Mutating a minibinder against a bacterial sialate O-acetylesterase domain

A tryptophan in one of the target's helices, approached by side chains from several binder strands, was the most distinctive residue of this site. The target was a bacterial sialate O-acetylesterase domain-containing protein, and the binder was a 90-residue minibinder. Every structure and every effect on binding described here was predicted by computer, and none was measured.

Target sequence: MIAPLIPYAIRGAIWYQGESNTSRAEEYRVLFPTLISSWRKNWKQGDFPFYFVQLANFMARVDSPTESEWAELREAQFLTLKVKNTGMAVAIDIGDAADIHPKNKQDVGKRLALWAMAKIYKRNIEYSGPLYKSVEFKHGKAILTFDHVDGGLEIKGGNELKGFAIAGKDGKFVWANAKIEKDKVIVWSPKIPEPKAVRYGWADNPAVNLYNKAGLPASPFRTDGPKK

Starting binder: QDYSLTSVEAPLRVRVAGKDFNAVLSELTLKIGDKSLTGFGVFVDNEDEEFDDDEEIIKLPPADVDVSSKAPEIIKKAKEKGGKILEIEF

Modelled complex:
Amino acid sequence: MIAPLIPYAIRGAIWYQGESNTSRAEEYRVLFPTLISSWRKNWKQGDFPFYFVQLANFMARVDSPTESEWAELREAQFLTLKVKNTGMAVAIDIGDAADIHPKNKQDVGKRLALWAMAKIYKRNIEYSGPLYKSVEFKHGKAILTFDHVDGGLEIKGGNELKGFAIAGKDGKFVWANAKIEKDKVIVWSPKIPEPKAVRYGWADNPAVNLYNKAGLPASPFRTDGPKK
Amino acid sequence: QDYSLTSVEAPLRVRVAGKDFNAVLSELTLKIGDKSLTGFGVFVDNEDEEFDDDEEIIKLPPADVDVSSKAPEIIKKAKEKGGKILEIEF
């Protein structure tokens, strides 16, 4: 039921691309939505479904919060979901540190098919991992909300959430504590008494484990990204 | 504002699990000023086109192959066949 099923499940486009653009995520945030709208206009098939694959994890892991061009490109892909009738397969947990093009196409295909099954074929299923929605800073903590939390949020592989970083007004990130409360994530650090920003999975190859109960991984994000 | 979109297209007839459907592999290039974006997309149209089942079928590796890395080769083959449909089986 894997990649061979995708052609049956989709009446639309599948897009595989991104790795060569990691140095120009800011441009990609504009170019990718524009490519989609231009293709739809020239193809004259309406706002046909357009499903794409987010950059997988790649390269060595790092021991401290850092800037990441790969994370910025994943953000550009995530922000493209604002385009009508689009879908995104998150691949942050199925990549390879040594291989820029991950070999596990079966999991990619399954995740793409979930979007098609839910949106084209109208099945009542969860079709995405958690997608960052909003943050509220309150009493020294960050309170995060997500879309795609039906059935709840879950920690995979242990009892600790990984991959959260937090910063105050100086913008210097430290690794943070995080916990699930119902359908929200609470993030804090004693080192950051007045938090102003949170990042999740903000690395080339992040160590992350936030999922929903459907077993789908959360997309990486930052709360301190460019404003719309 | 002023932008262009160009494409190079390879029409495909894809057979998956004994069922046929039409697809188009496109190499798309968007240009805005001095910036550009090139990539590959596959549009799958599950409306039937009437093709004979004994037409030549090019078998691809299992579906875990990165289609984007194969796209230039597939487009080249389609052009060599005079733009005729390239049959693909998964």

All mutations were in the binder. Each mutant was built on, and compared with, the best design up to that point, which I call the template.

The first mutant, p.Val44Pro, was predicted to bind more weakly. Val44, in the binder's third strand, had made a backbone hydrogen bond with target Gly12, whereas the mutant could not be placed with confidence. Proline has no amide hydrogen and fits poorly into strands, so it probably disrupted that pairing.

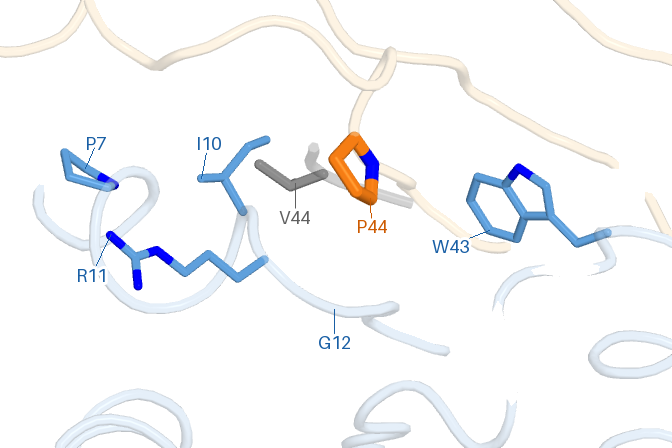
Close-up of p.Val44Pro near target Arg11, Gly12 and Trp43, with the old side chain gray, the new one orange and target residues blue. Dashes in these pictures mark polar contacts in a single prediction; only those that persist from model to model count as bonds in the text.

With p.Leu30Phe, computed binding went down sharply. Leu30, in the second strand, had rested against target Leu31, Thr34 and Leu35, and the mutant had no reliable pose. Phenylalanine is also hydrophobic, so the likely problem was fitting a larger, rigid ring against this helix.

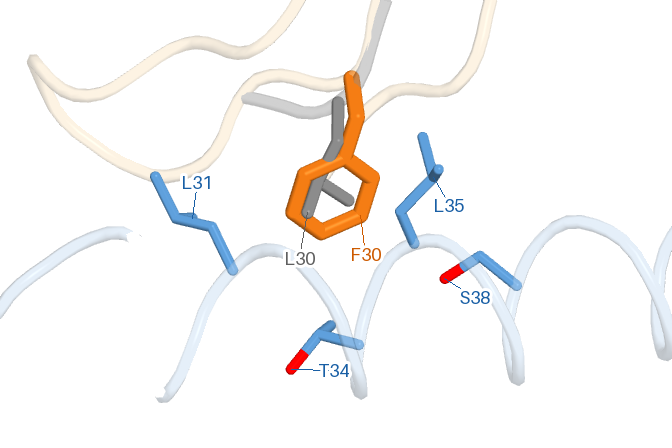
Position 30 in p.Leu30Phe, with target Leu31, Thr34, Leu35 and Ser38.

The mutation p.Ala63Val was predicted to improve binding. Ala63, in the binder's helix, had only grazed target Lys105, and valine made no lasting contact at all. The pose shifted and binder Phe21 reached target Ile6, so any benefit seems to have been indirect. This mutant became the template.

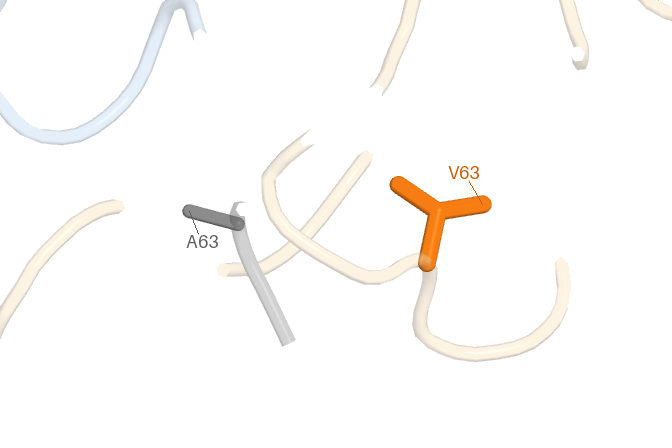
Close-up of p.Ala63Val, with the old binder laid onto the new pose and no target residue near enough to draw.

For p.Leu5Gln, the predicted effect was strongly negative. Leu5, in the first strand, had lain against target Ser38 and Trp39, and with glutamine the docking became uncertain. Burying a polar amide beside the tryptophan ring was presumably a poor substitute for hydrophobic packing.

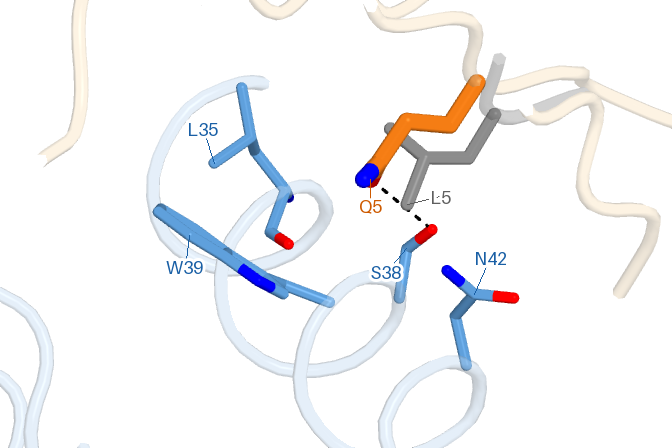
Position 5 in p.Leu5Gln, beside target Leu35, Ser38, Trp39 and Asn42.

The p.Leu37Ser mutant was a far poorer predicted binder. Leu37, in the third strand, had nestled among target Tyr28, Leu31, Phe32 and Leu35. No dependable pose emerged with serine, which was probably too small and polar to fill this oily patch.

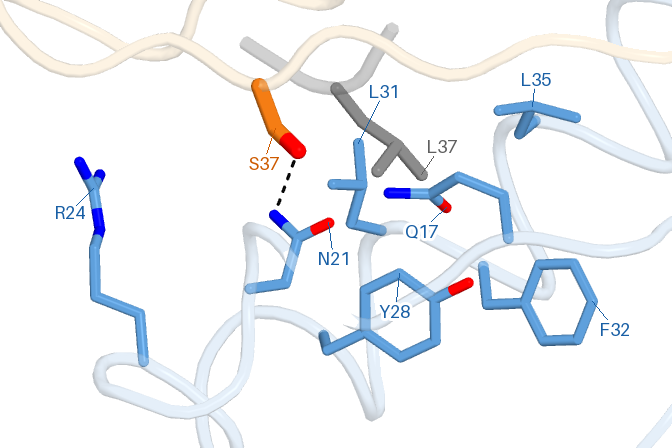
Target Tyr28, Leu31, Phe32 and Leu35 around p.Leu37Ser.

Computed binding went down with p.Phe43His. Binder Phe43, further along that strand, had touched target Arg11, Gly12, Trp43, Gln45 and Phe48, but histidine kept only Trp43. Binder Glu9 also lost target Trp43, and binder Asn46 lost target Ala9. The smaller, more polar ring apparently covered this aromatic site less well.

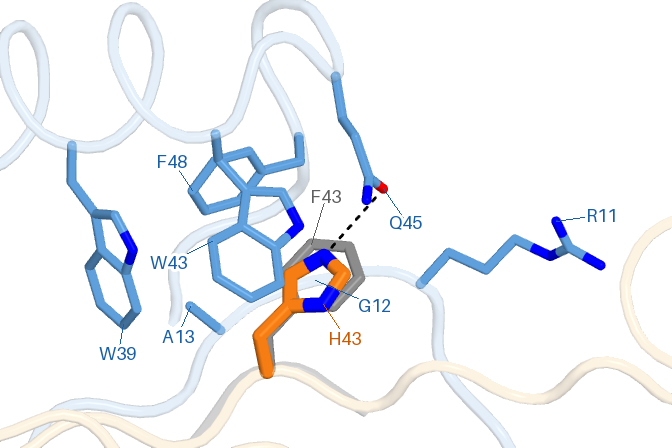
Close-up of p.Phe43His with target Arg11, Gly12, Trp43, Gln45 and Phe48.

The combination p.Ser36Thr/p.Leu37Met/p.Asp45Lys/p.Ser68Val was predicted to impair binding. Met37 kept the leucine's partners and added target Trp15, while Val68 stayed on target Tyr16. However, position 36 lost its backbone hydrogen bond to target Arg24, and the charge reversal at 45 removed a salt bridge with target Arg11. The pose shifted, and binder Asp66 lost its salt bridge with target Lys105. The polar losses may have mattered, but no single mutation could be blamed.

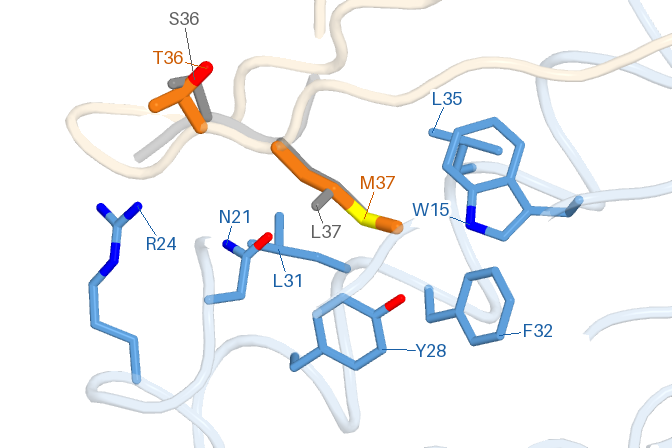
The p.Ser36Thr/p.Leu37Met pair, with target Trp15, Arg24, Tyr28, Leu31, Phe32 and Leu35.

With p.Asp64Asn, computed binding was essentially unchanged. Both side chains merely brushed target Lys105 from the binder's helix, suggesting that this charge contributed little. Binder Ile32 lost target Thr34 and binder Ser36 lost its bond to target Arg24, without evident cost. The template stayed as it was.

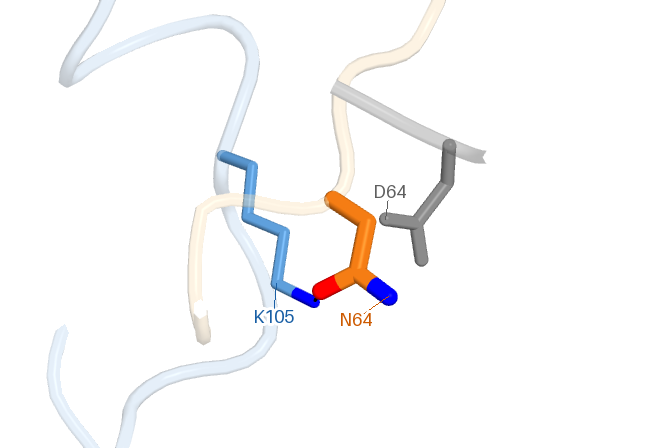
Position 64 in p.Asp64Asn, next to target Lys105.

The p.Tyr3Pro/p.Ile32Val/p.Gly39Val/p.Phe90Tyr mutant was a poorer predicted binder. Val39 gained packing against target Trp15 and Leu35, and position 3 moved from target Ser38 to Thr34. The shorter Val32 lost target Thr34, and position 90 lost target Ala3. Binder Glu9 and Val24 also left target Trp43, and binder Leu37 left target Phe32. The scattered losses may have outweighed the gains, though the mutations were not tested separately.

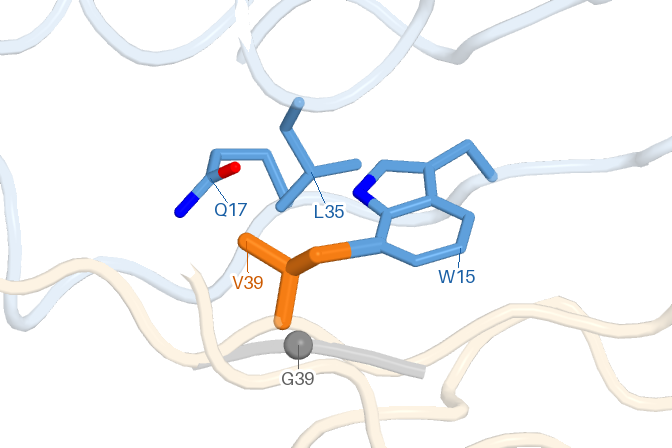
Close-up of p.Gly39Val with target Trp15, Gln17 and Leu35.

The mutation p.Pro61Phe was predicted to improve binding. Pro61, in the binder's helix, had had no stable contact, whereas phenylalanine settled against target Ile14, Gly109, Leu112, Ala113 and Ala116. Glycine and alanines leave room on a helix face, which plausibly suited a large ring. As the pose shifted, binder Phe21 left target Ile6, binder Phe51 met target Tyr121, and binder Asp54 gained target Met117 and a salt bridge with Arg123. This became the new template.

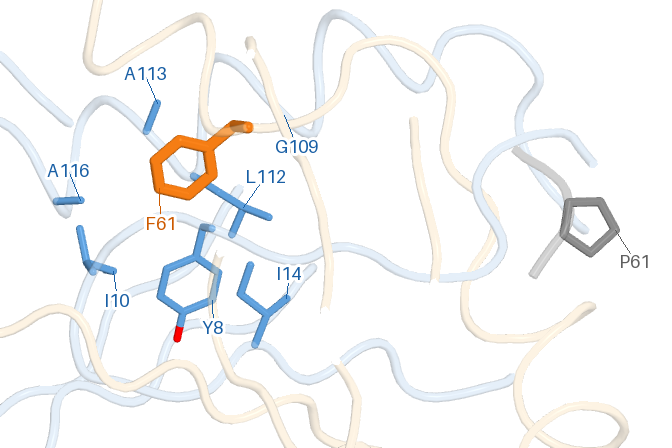
Target Ile14, Gly109, Leu112, Ala113 and Ala116 around p.Pro61Phe, with the old binder laid onto the new pose.

For p.Val65Tyr, a turn further along the helix, the predicted effect was negative. Valine had only skimmed target Lys105, while tyrosine pressed against Lys105 and Val108, and the pose shifted. The added contact did not explain the result, although the bulky ring may have displaced the helix.

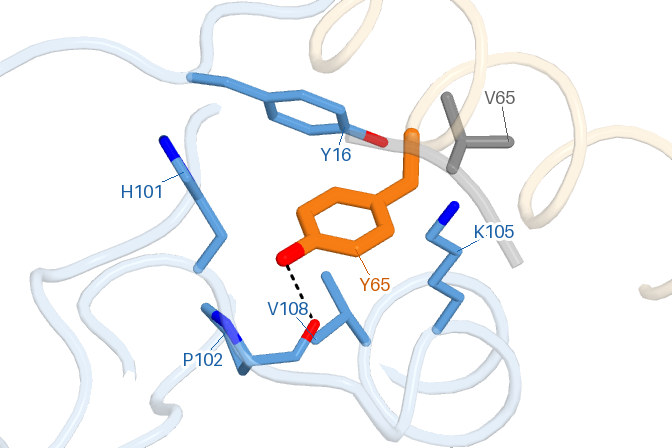
Close-up of p.Val65Tyr near target Tyr16, Lys105 and Val108, with the old binder laid onto the new pose.

Computed binding went down with p.Thr38Ser/p.Phe40Tyr/p.Phe43Pro/p.Lys70Asn. Ser38 kept the backbone hydrogen bond to target Gln17 and added one to Asn21, Tyr40 paired its backbone with target Tyr16, and position 70 stayed out of contact. Pro43 still touched target Trp39 and Trp43 but lost Phe48. Given the histidine result, losing the phenylalanine was a reasonable suspect, though this mutant did not isolate it.

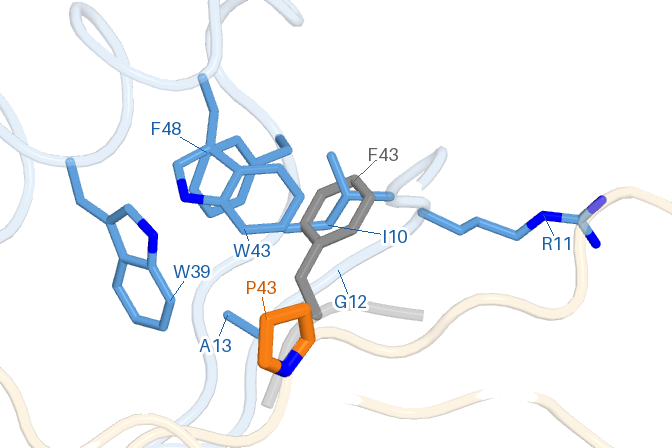
Position 43 in p.Phe43Pro, with target Trp39, Trp43 and Phe48.

The predicted effect of p.Leu60Ile was neutral. Leu60, in the helix, had made no persistent contact, and isoleucine only just reached target Ile10. The pose shifted and binder Asp45 formed a salt bridge with target Arg11, with no net benefit, so the template was kept.

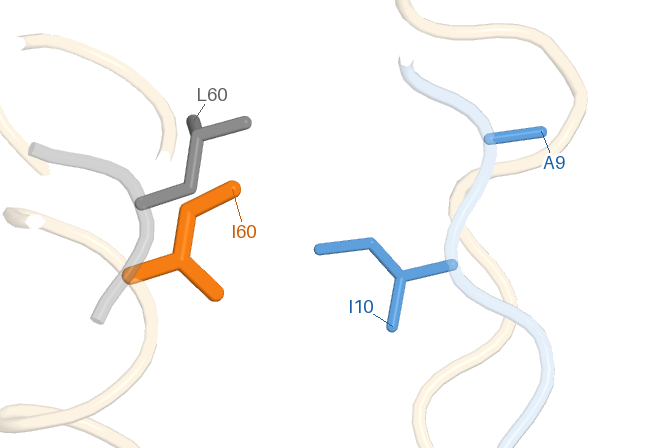
Close-up of p.Leu60Ile beside target Ala9 and Ile10.

The p.Ala71Glu mutant was predicted to bind more weakly. Ala71, also in the helix, had not engaged the target, while glutamate lay against target Leu5. A carboxylate beside a hydrophobic side chain, with no new charge partner, may have been unfavorable.

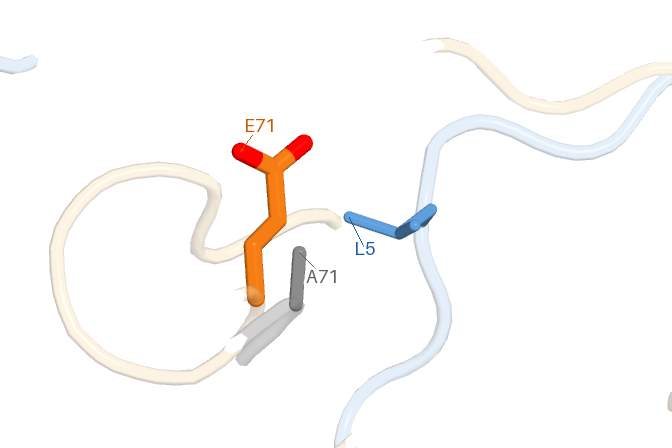
Position 71 in p.Ala71Glu, with target Leu5.

The combination p.Val42Ile/p.Pro62Val/p.Val63Ala/p.Ile88Leu was predicted to bind much more tightly. Val62 lay against target Gln106 and Gly109, where proline had made no steady contact. Position 42 lost its backbone pairing with target Ile14 and only grazed Gly12, Ala13 and Trp39, while positions 63 and 88 stayed off the target. Binder Phe61 added target Tyr51, binder Tyr3 gained target Thr34, and the backbone of binder Asp52 bonded to target Arg123, although binder Phe51 left target Tyr121. Replacing another proline may have seated the helix better, but the credit belonged to the set. All four mutations entered the template, returning position 63 to alanine.

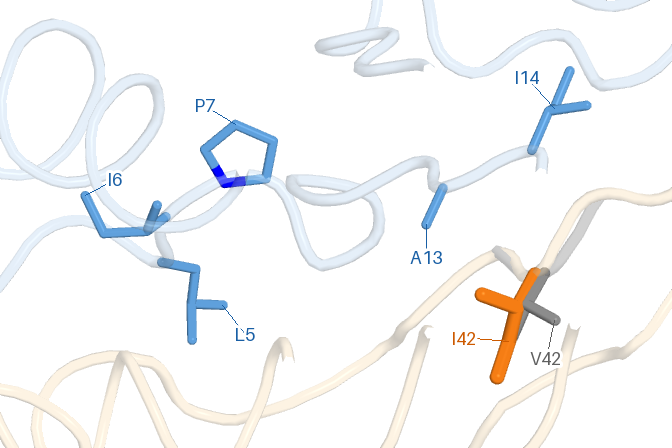
Close-up of p.Val42Ile with target Leu5, Ile6, Pro7, Ala13 and Ile14.

The p.Ala17Arg/p.Phe40Tyr/p.Ile42Val/p.Phe61Lys mutant was a far poorer predicted binder. Arg17 made no stable contact, Tyr40 again paired with target Tyr16, and Val42 recovered its backbone bond with target Ile14. Lys61, however, kept none of the phenylalanine's contacts with target Tyr51, Gly109, Leu112, Ala113 and Ala116. The pose shifted, and binder Asp52 lost target Arg123. Emptying that hydrophobic site was the likeliest cause, in line with the single mutation at 61, though the others may have contributed.

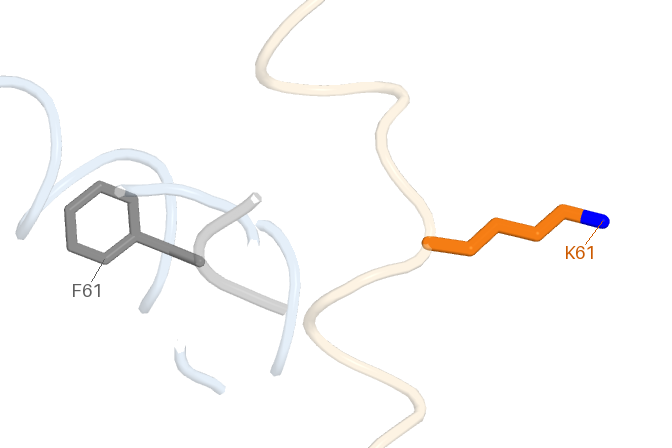
Close-up of p.Phe61Lys, with the old binder laid onto the new pose and no target residue within drawing range.

With p.Gly41Met, computed binding went down. Gly41, in the third strand, had lightly touched target Ile14 and Trp39, while methionine reached in against Trp15, Trp39 and Phe50. Binder Val24 traded target Trp43 for Leu5, and binder Phe43 traded target Gln45 for Ile10 and Ala13. Making room for the side chain may have unsettled its neighbors.

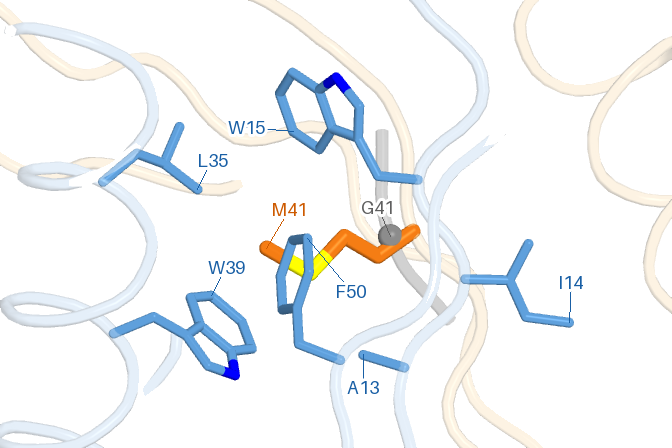
Target Trp15, Trp39 and Phe50 around p.Gly41Met.

The best design overall was the template carrying p.Val42Ile/p.Pro61Phe/p.Pro62Val/p.Ile88Leu relative to the start. It was predicted to bind far more tightly than the starting binder, with a confidently modelled interface.

Final binder: QDYSLTSVEAPLRVRVAGKDFNAVLSELTLKIGDKSLTGFGIFVDNEDEEFDDDEEIIKLFVADVDVSSKAPEIIKKAKEKGGKILELEF

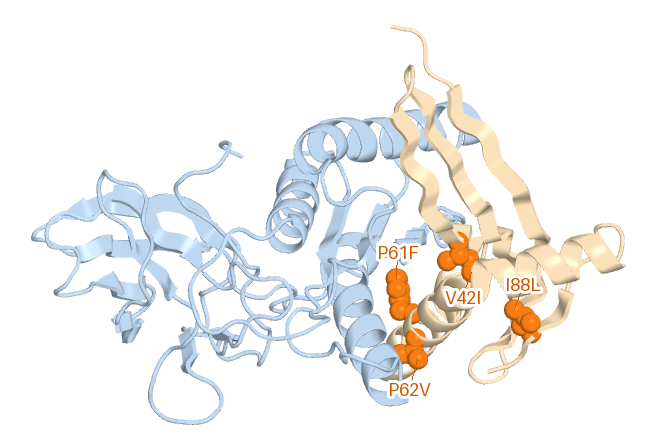
The whole final complex, with the target pale blue, the binder pale orange and side chains that differ from the start as orange spheres.

On the binder's strands, the predictions favored leucines at 5, 30 and 37, covering the target's hydrophobic surface from Tyr28 to Trp39, and phenylalanine at 43 against target Trp43 and Phe48. On the helix, they favored a large hydrophobic ring at 61 over target Gly109, Leu112, Ala113 and Ala116, with valine at 62 as part of the best combination. Around these patches, the final model paired binder Lys35, Asp54 and Asp66 with target Glu27, Arg123 and Lys105, respectively, although those salt bridges were never tested directly.

The predictions disfavored polar replacements at 5, 37 and 43, and probably at 61, as well as proline at 44 and glutamate at 71. They also disfavored phenylalanine at 30, methionine at 41 and tyrosine at 65, so a larger side chain was no guarantee of tighter predicted binding, even when it touched more of the target.